# Designing a minibinder against an Amycolatopsis DUF3558 protein

The target is a DUF3558 domain-containing protein from Amycolatopsis. The binding site spans several beta strands, their neighboring loops and a short helical stretch, and mixes hydrophobic patches with polar side chains and exposed backbone.

Target sequence: MKPIATAAGAASILLVLTACSSPNGGQPAPASSNPPASSSNAASDVPKVPNPLDVAKYEQDPCSVLTQAQAAQAFNAVRNRKIAGNVAPVCTWNDSENSSLAIGLLPGQGGLATVYKNRSSTGYFEPAPSIDGYPAVFTNVLDNRSDGGCQVAVGVRADEAFTSSVILFKQSPSYGDPCSVALKAAGAALATIKAGA

Starting binder, 87 residues: MYDFDLDSDELTDEDVKKLYDLAEAYKKAGGPMDRLFKLILEKLSKEWKDLPKENRKEIKEILKGIYKDPKAMEDLPHLFTVLTFPK

In silico complex, binder last:
């Protein structure tokens, strides 16, 4: 080997350099390949929110977004805490195993349009079926779905979304399916918002 | 008891080290919390300057709150919420 500094044992750098050594001319292999499907859909992919919701109440009082019964039923919550935030007012719930759920409102952040704009730079992006007539996307900055985590973003206005984000500990019976828990909590939050509670 | 400088617009190497040490201490929580938090710290270190100022300020408040509470890792979903929508 290369002396200390050169990882130019070459092989590893060549993997990175397949994209770098992809001069504009050659069509290098797939290292720079690009999920062309996502590119081709960018302009038409942002789902519409035909029945926008007023969420200002929950931006001021995020823990009211789930009733006590809903939080218990959707997440087995035994406690909650409000976290004030200018970017994202949040309520956090915990179950008896100390797993956590956050429902966050994101005023002024552009809603699902921003999520779609950023989809190629996020940890994962996976459109979901609508929830009660509202568009939803599984997405997070890191992909921890195999590690008890999942986040879903739900569009409530053209320019606003809320998130349902969970981190489950291994002791949680739902650890292997955190996205179903995030969805269940999102559905409950939507039901509250739609009812005007 | 480390006190993050919330008036500063920086995430310092000392801030990151204290949070890294917290992740090691919380390793016994039974989930991948230390791995997950270390990945977050890596992402924040790389992208800090690209985040809007209001997001950076709120993230530092979250990180301080995580550090002050022995159950600090339970607030990670809040941090994810703030990180989902950088402008």
């Amino acid at each position: 080997m290369k002396p200390i500094a050169t990882a130019a044992g070459a092989a590893s750098i060549l993997l990175v350099l397949t994209a770098c050594s992809s001069p504009n001319g050659g069509q290098p292999a797939p290292a720079s390949s690009n999920p062309p499907a996502s590119s081709s859909n960018a302009a038409s992919d942002v789902p519409k929110v035909p029945n926008p919701l007023d969420v200002a109440k929950y931006e001021q009082d995020p823990c009211s977004v789930l009733t006590q019964a809903q939080a218990a039923q959707a997440f087995n919550a035994v406690r909650n805490r409000k976290i004030a935030g200018n970017v994202a007012p949040v309520c956090t719930w915990n179950d008896s195993e100390n797993s956590s759920l956050a429902i966050g409102l994101l005023p002024g952040q552009g809603g699902l349009a921003t999520v779609y704009k950023n989809r190629s730079s996020t940890g994962y992006f996976e459109p979901a079926p609508s929830i009660d007539g509202y568009p939803a996307v599984f997405t997070n900055v890191l992909d921890n779905r195999s590690d008890g985590g999942c986040q879903v973003a739900v569009g409530v206005r053209a320019d606003e979304a809320f998130t349902s984000s969970v981190i489950l500990f291994k002791q949680s019976p739902s650890y292997g399916d955190p996205c179903s828990v995030a969805l269940k909590a999102a559905g409950a939050a939507l039901a509250t918002i739609k009812a005007g509670a | 008891m480390y006190d993050f400088d919330l008036d500063s617009d920086e995430l310092t190497d000392e801030d990151v080290k204290k949070l890294y040490d917290l992740a090691e201490a919380y390793k016994k929580a039974g989930g991948p919390m230390d791995r997950l938090f270390k990945l977050i710290l890596e992402k924040l270190s790389k992208e800090w300057k690209d985040l809007p100022k209001e997001n950076r300020k709120e993230i530092k408040e979250i990180l301080k709150g995580i550090y002050k509470d022995p159950k600090a890792m339970e607030d990670l979903p809040h941090l994810f919420t703030v990180l989902t929508f950088p402008k």

Everything said here about structures and binding outcomes comes from computational prediction, not measurement.

In the starting model, binder helix 4 lies across the target's strands. Helix 2 sits by the target loop containing V141, L142 and D147, while helix 3 meets the target loop from G85 to A88. Each step modifies the best design so far, called the parent sequence, and is compared with it.

## Step 1: N55I and E58L

Both changes are in binder helix 3. N55 rests against target V87, while E58 touches target G85 and V87 and hydrogen bonds to the backbone of N86, V87 and A88. The predicted effect is neutral, so the parent sequence stays.

Binder L58 and I62 now lean on target V87, and I55 only grazes target L106 and Q109. The hydrogen bonds from position 58 disappear, along with those from binder E74 and H78. Hydrophobic contact around target V87 may compensate for the lost polar interactions.

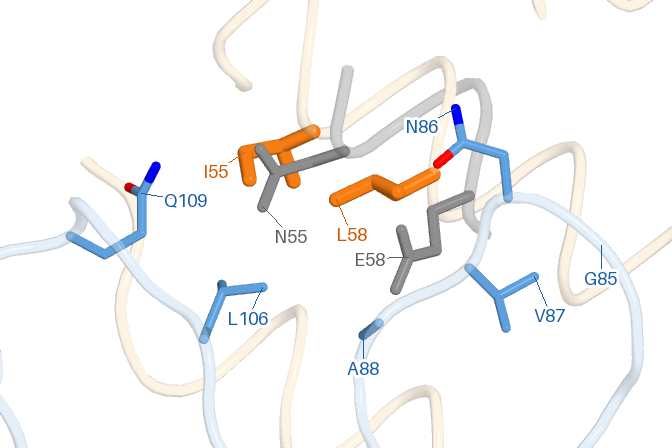
Binder changes N55I and E58L beside target G85 to A88, L106 and Q109, with old side chains gray, new ones orange and target residues blue. Throughout, dashed lines are the polar contacts of just the one model drawn; a bond that most other predictions lack is treated as absent in the text.

## Step 2: F80N and L83Y

In binder helix 4, F80 contacts target N140, V141 and I167, and L83 also touches V141. The variant is expected to be a much weaker binder and is dropped.

It has no reliably predicted position on the target. Replacing a phenyl ring with a small amide plausibly removes important hydrophobic contact, although the bulkier tyrosine could also be responsible.

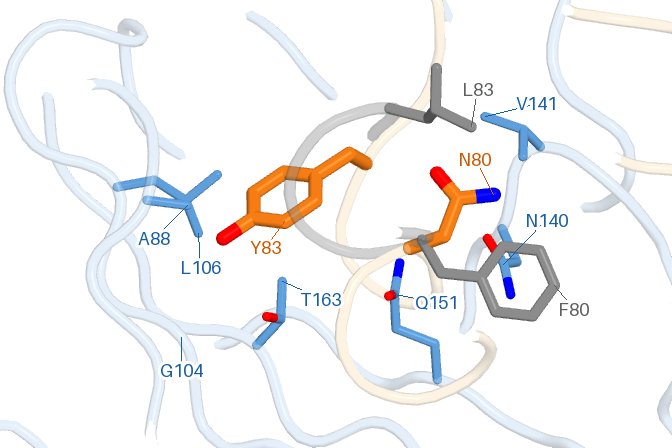
F80N and L83Y overlaid on the parent's pose, near target residues including N140, V141 and Q151.

## Step 3: E58A and F80R

Binder E58 holds the backbone of target N86 to A88, and binder F80 sits against target N140, V141 and I167. Changing them together is computed to be highly unfavorable, and neither change is kept.

Again, the model cannot place the binder with confidence. Arginine probably pays a price for bringing charge into a largely nonpolar spot, which would fit the result with asparagine, but its effect cannot be separated from the loss of the glutamate.

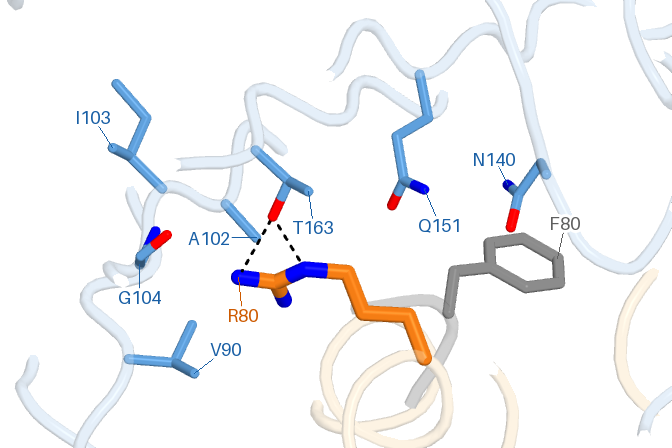
F80R with surrounding target residues, including V90, A102, N140 and T163.

## Step 4: L36W

L36, in binder helix 2, only just reaches target L142, N144 and I167. With tryptophan here, the design is predicted to bind more tightly, and it becomes the parent sequence.

W36 settles against those same residues and target D147, to which it also hydrogen bonds. Elsewhere, binder K43 gains a hydrogen bond to the target S121 backbone and binder F80 reaches target L142, while binder E74 loses its links to target R79 and N94. The indole likely suits this mixed surface because it fills space that leucine leaves open and also carries a hydrogen bond donor.

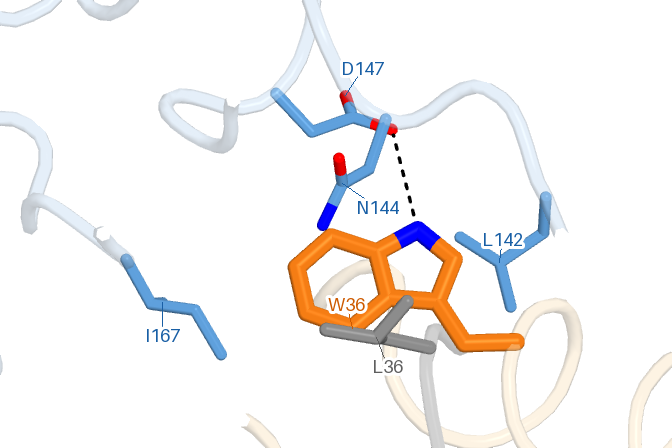
L36W beside target L142, N144, D147 and I167.

## Step 5: N55D and M73P

In the current parent, binder N55 touches target V87 and hydrogen bonds to target Q109. M73, in binder helix 4, contacts target F169. The predicted effect of the pair is strongly negative, so it is discarded.

No dependable binding mode emerges. Proline lacks a backbone NH and may distort helix 4, while aspartate adds a charge and removes a side-chain donor. Either could account for the result.

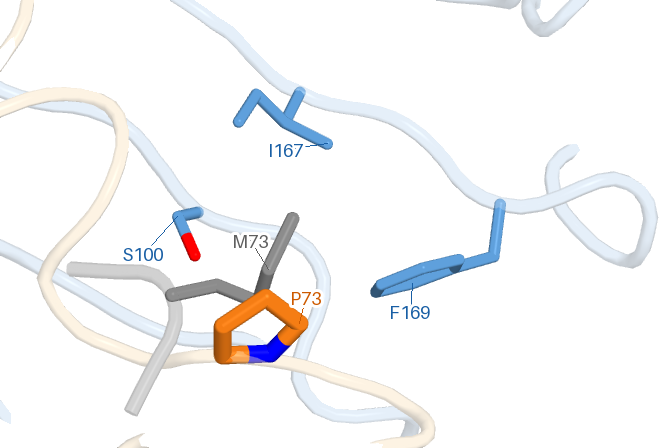
M73P near target S100, I167 and F169.

## Step 6: D75E

D75, in binder helix 4, forms a salt bridge with target R81. The glutamate version is far inferior by the score and is not carried forward.

E75 still makes that salt bridge, so the contacts do not explain the drop. Even a change that preserves both charge and partner can be costly in a prediction.

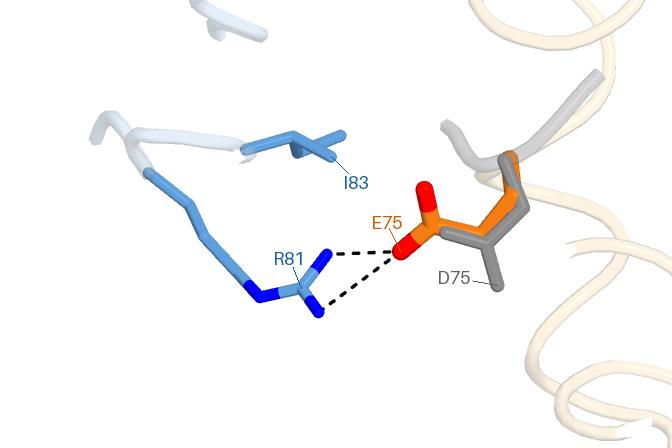
D75E beside target R81 and I83.

## Step 7: E58I

This time binder E58, which lies along target G85 and V87 and bonds to that loop's backbone, is changed alone. The variant is predicted to bind much more weakly, and the parent sequence stands.

I58 merely brushes target N86. The binder shifts, with P32 losing target D147 and K43 losing target S121 and V141. Missing hydrogen bonds are probably only part of the reason, since leucine is tolerated in step 1. Beta-branched isoleucine may fit this helical position less well, though step 1 also includes N55I and uses a different parent.

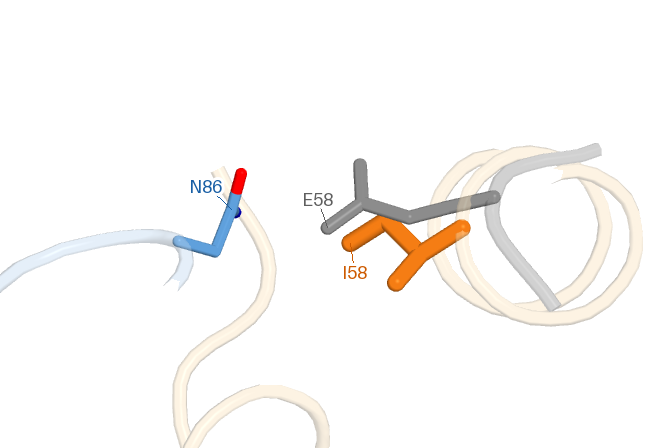
E58I near target N86, with the parent binder overlaid on the variant's pose.

## Step 8: L76E

L76, in binder helix 4, makes hydrophobic contact with target I167. Glutamate is computed to be very unfavorable here, so leucine stays.

The predicted complex is too uncertain to read contacts from. A likely cause is the cost of stripping water from a carboxylate to set it against a nonpolar side chain.

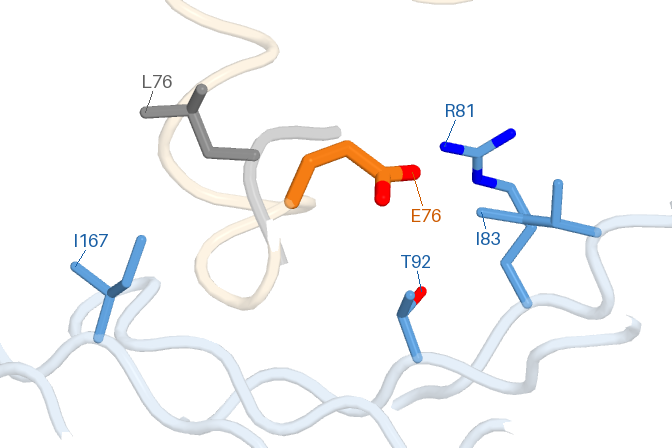
L76E overlaid on the parent's pose, with target R81, I83, T92 and I167.

## Step 9: D15E and K28S

Both residues belong to binder helix 1, and neither has a consistent contact with the target. The variant is superior by the score and becomes the parent sequence.

E15 and S28 make no lasting contact either. Elsewhere, binder D75, T81 and V82 gain contacts with target I83, A88 and V87, respectively, while binder P32 loses target D147. An indirect effect on helix stability or charge distribution is possible, but the contacts give no direct explanation, and neither change can take the credit alone.

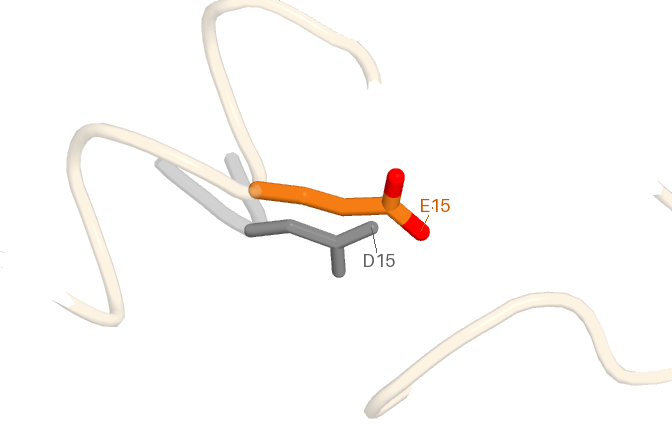
D15E on the binder, with no target residue near enough to draw.

## Step 10: P86R

P86, in the binder's C-terminal loop, hydrogen bonds through its backbone to target N118. Predicted binding is essentially unchanged with arginine, and the change is not adopted.

R86 keeps that bond and adds hydrogen bonds to the backbone and side chain of target S121. Meanwhile, binder N55 loses its bond to target Q109, and binder F80 loses contact with target V141. The gains and losses may simply cancel.

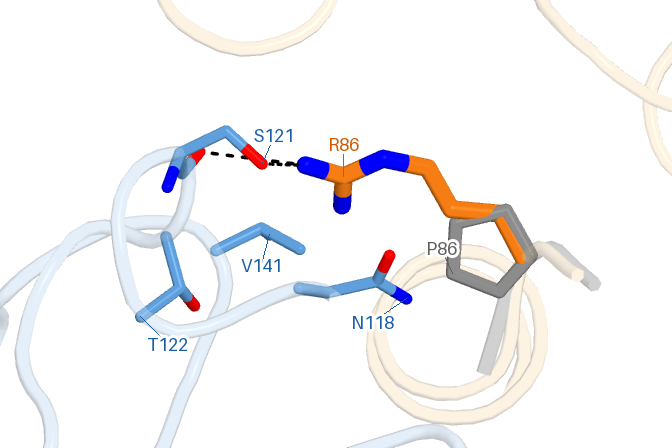
P86R with target N118, S121, T122 and V141.

## Step 11: E54N

E54, in binder helix 3, has only a glancing contact with target V87. The change is computed to be neutral, leaving the parent sequence in place.

N54 touches target V87 just as lightly, which suggests that the charge at this peripheral position matters little.

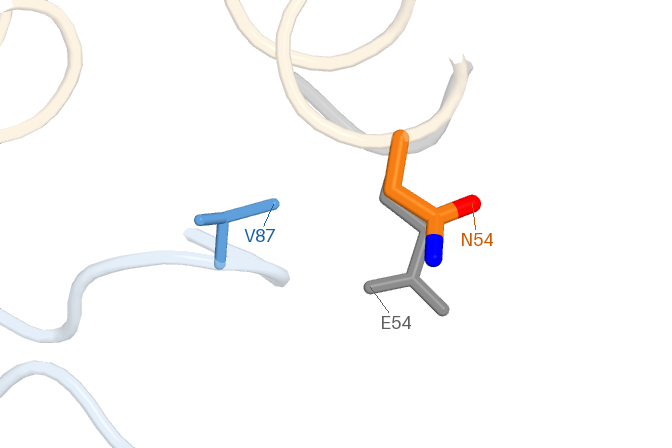
E54N beside target V87.

## Step 12: T81W and F85Y

In binder helix 4, T81 contacts target A88, G104 and L106 and hydrogen bonds to T163. Binder F85 nestles among target L106, Q109, G111, T114, V115, A161 and T163. The variant is expected to be a far weaker binder and is set aside.

W81 touches target L106 and T163 without the hydrogen bond, and Y85 lies against target T114, V115 and N118. The binder shifts, separating its M33 from target I167 and F169 and its N55 from target Q109. The original residues seem to fit snugly, so extra bulk at either position may push the helix out of place.

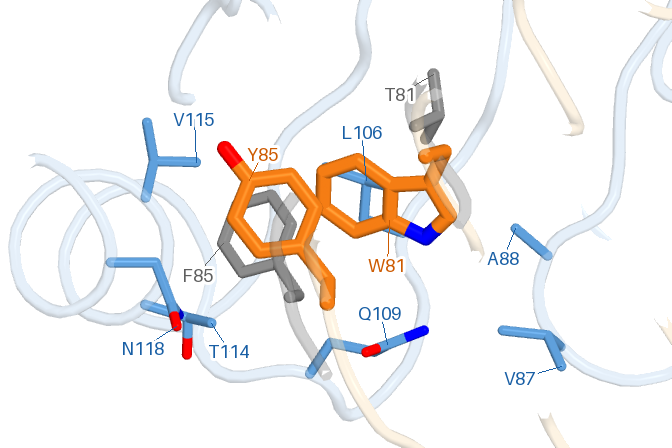
T81W and F85Y near target L106, T114, V115 and N118, with the parent binder overlaid on the variant's pose.

## Step 13: E61K and P77L

E61, in binder helix 3, has no stable target contact, while P77 in helix 4 touches target A102 and I167. The predicted effect is positive, and both changes enter the parent sequence.

L77 covers a broader patch of the target's strands, S100 to A102 and S165 to I167, whereas K61 only skims target A84. Binder R35 gains a hydrogen bond to the target D143 backbone, and binder E54 and M73 pick up target N86 and I167, respectively. Binder M33 loses target I167 and F169, and K43 loses its bond to target S121. Leucine plausibly improves both packing and helix geometry, but a contribution from K61 cannot be excluded.

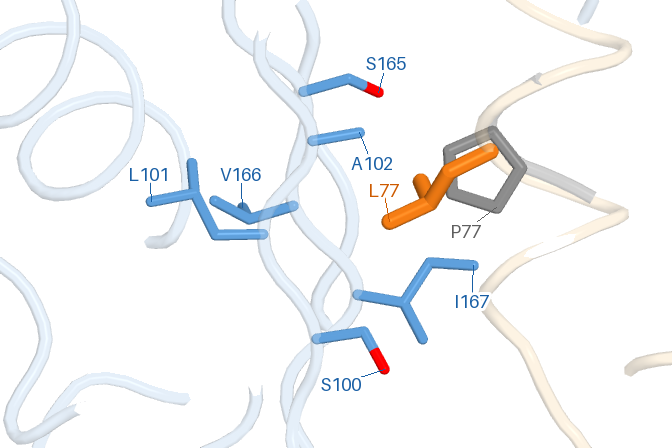
P77L against target S100 to A102 and S165 to I167.

## Step 14: N55T and T84I

Binder N55 contacts target V87 and hydrogen bonds to Q109, and binder T84, in helix 4, hydrogen bonds to target Q151. This variant is predicted to bind far more weakly and is not kept.

The binder adopts a different pose, with T55 making no regular contact and I84 just reaching target Q109. The lost hydrogen bonds may help set its orientation. Since N55I is tolerated alongside E58L, T84I is a reasonable suspect, but it is not tested alone.

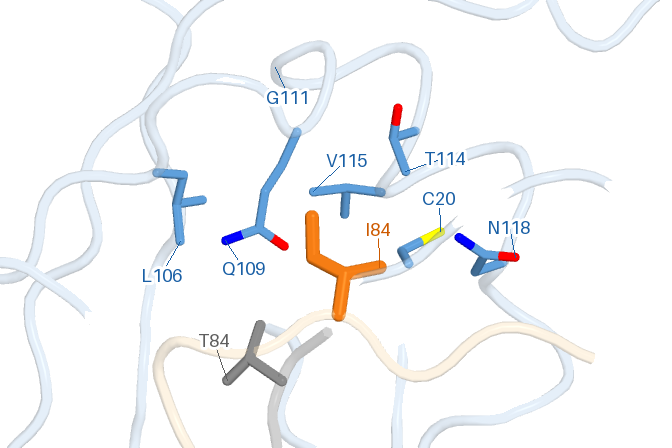
T84I near target L106, Q109, T114 and V115, with the parent binder overlaid on the variant's pose.

## Step 15: E54D

Binder E54 now rests against target N86 and V87. The aspartate version is about equal by the score, so the parent sequence is retained.

The shorter D54 keeps only a faint contact with target V87. As with asparagine, this suggests that the position contributes little.

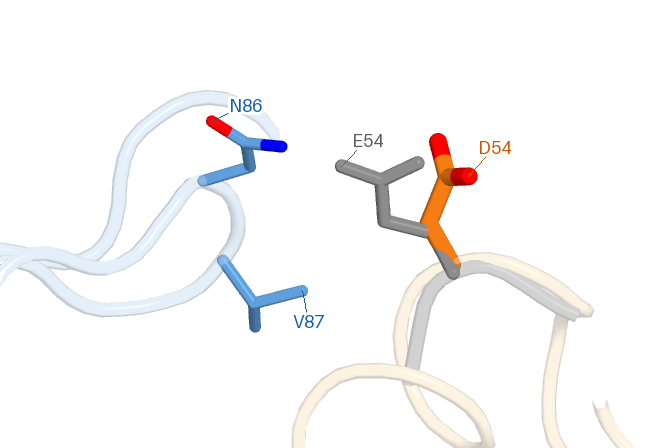
E54D beside target N86 and V87.

## The resulting design

The best design is the one from step 13, carrying D15E, K28S, L36W, E61K and P77L. It is expected to be a much stronger binder than the starting design, and its interface is predicted with confidence.

Final sequence: MYDFDLDSDELTDEEVKKLYDLAEAYKSAGGPMDRWFKLILEKLSKEWKDLPKENRKEIKKILKGIYKDPKAMEDLLHLFTVLTFPK

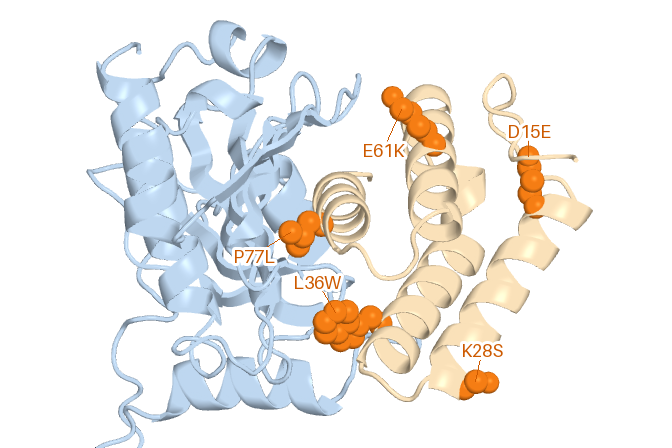
The final complex, with the target pale blue, the binder pale orange and side chains that differ from the start as orange spheres.

## What this target wants from a binder

The predictions favor a largely hydrophobic helix 4 across the target's strands. Binder L76 and L77 cover the area around target I167, F80 meets target N140 to L142, and F85 fills the pocket around target L106 and V115. Small hydroxyl side chains at binder positions 81 and 84 supply hydrogen bonds to target T163 and Q151, and aspartate is preferred over glutamate at position 75, opposite target R81.

On the flanks, the models favor a large ring with a donor, binder W36, against target L142 and D147. Binder E58 suits the backbone of target N86 to A88, although leucine is tolerated together with N55I. Binder positions 54 and 86 accept the substitutions tried, and helix 1 can influence the prediction without touching the target.

The clearest things to avoid in the binder are E58I, D75E and L76E, each computed to be very unfavorable alone. With less certainty, because the changes come in pairs, the predictions also argue against polar or charged residues at 80, proline at 73, added bulk at 81 and 85, and removing the hydroxyl at 84.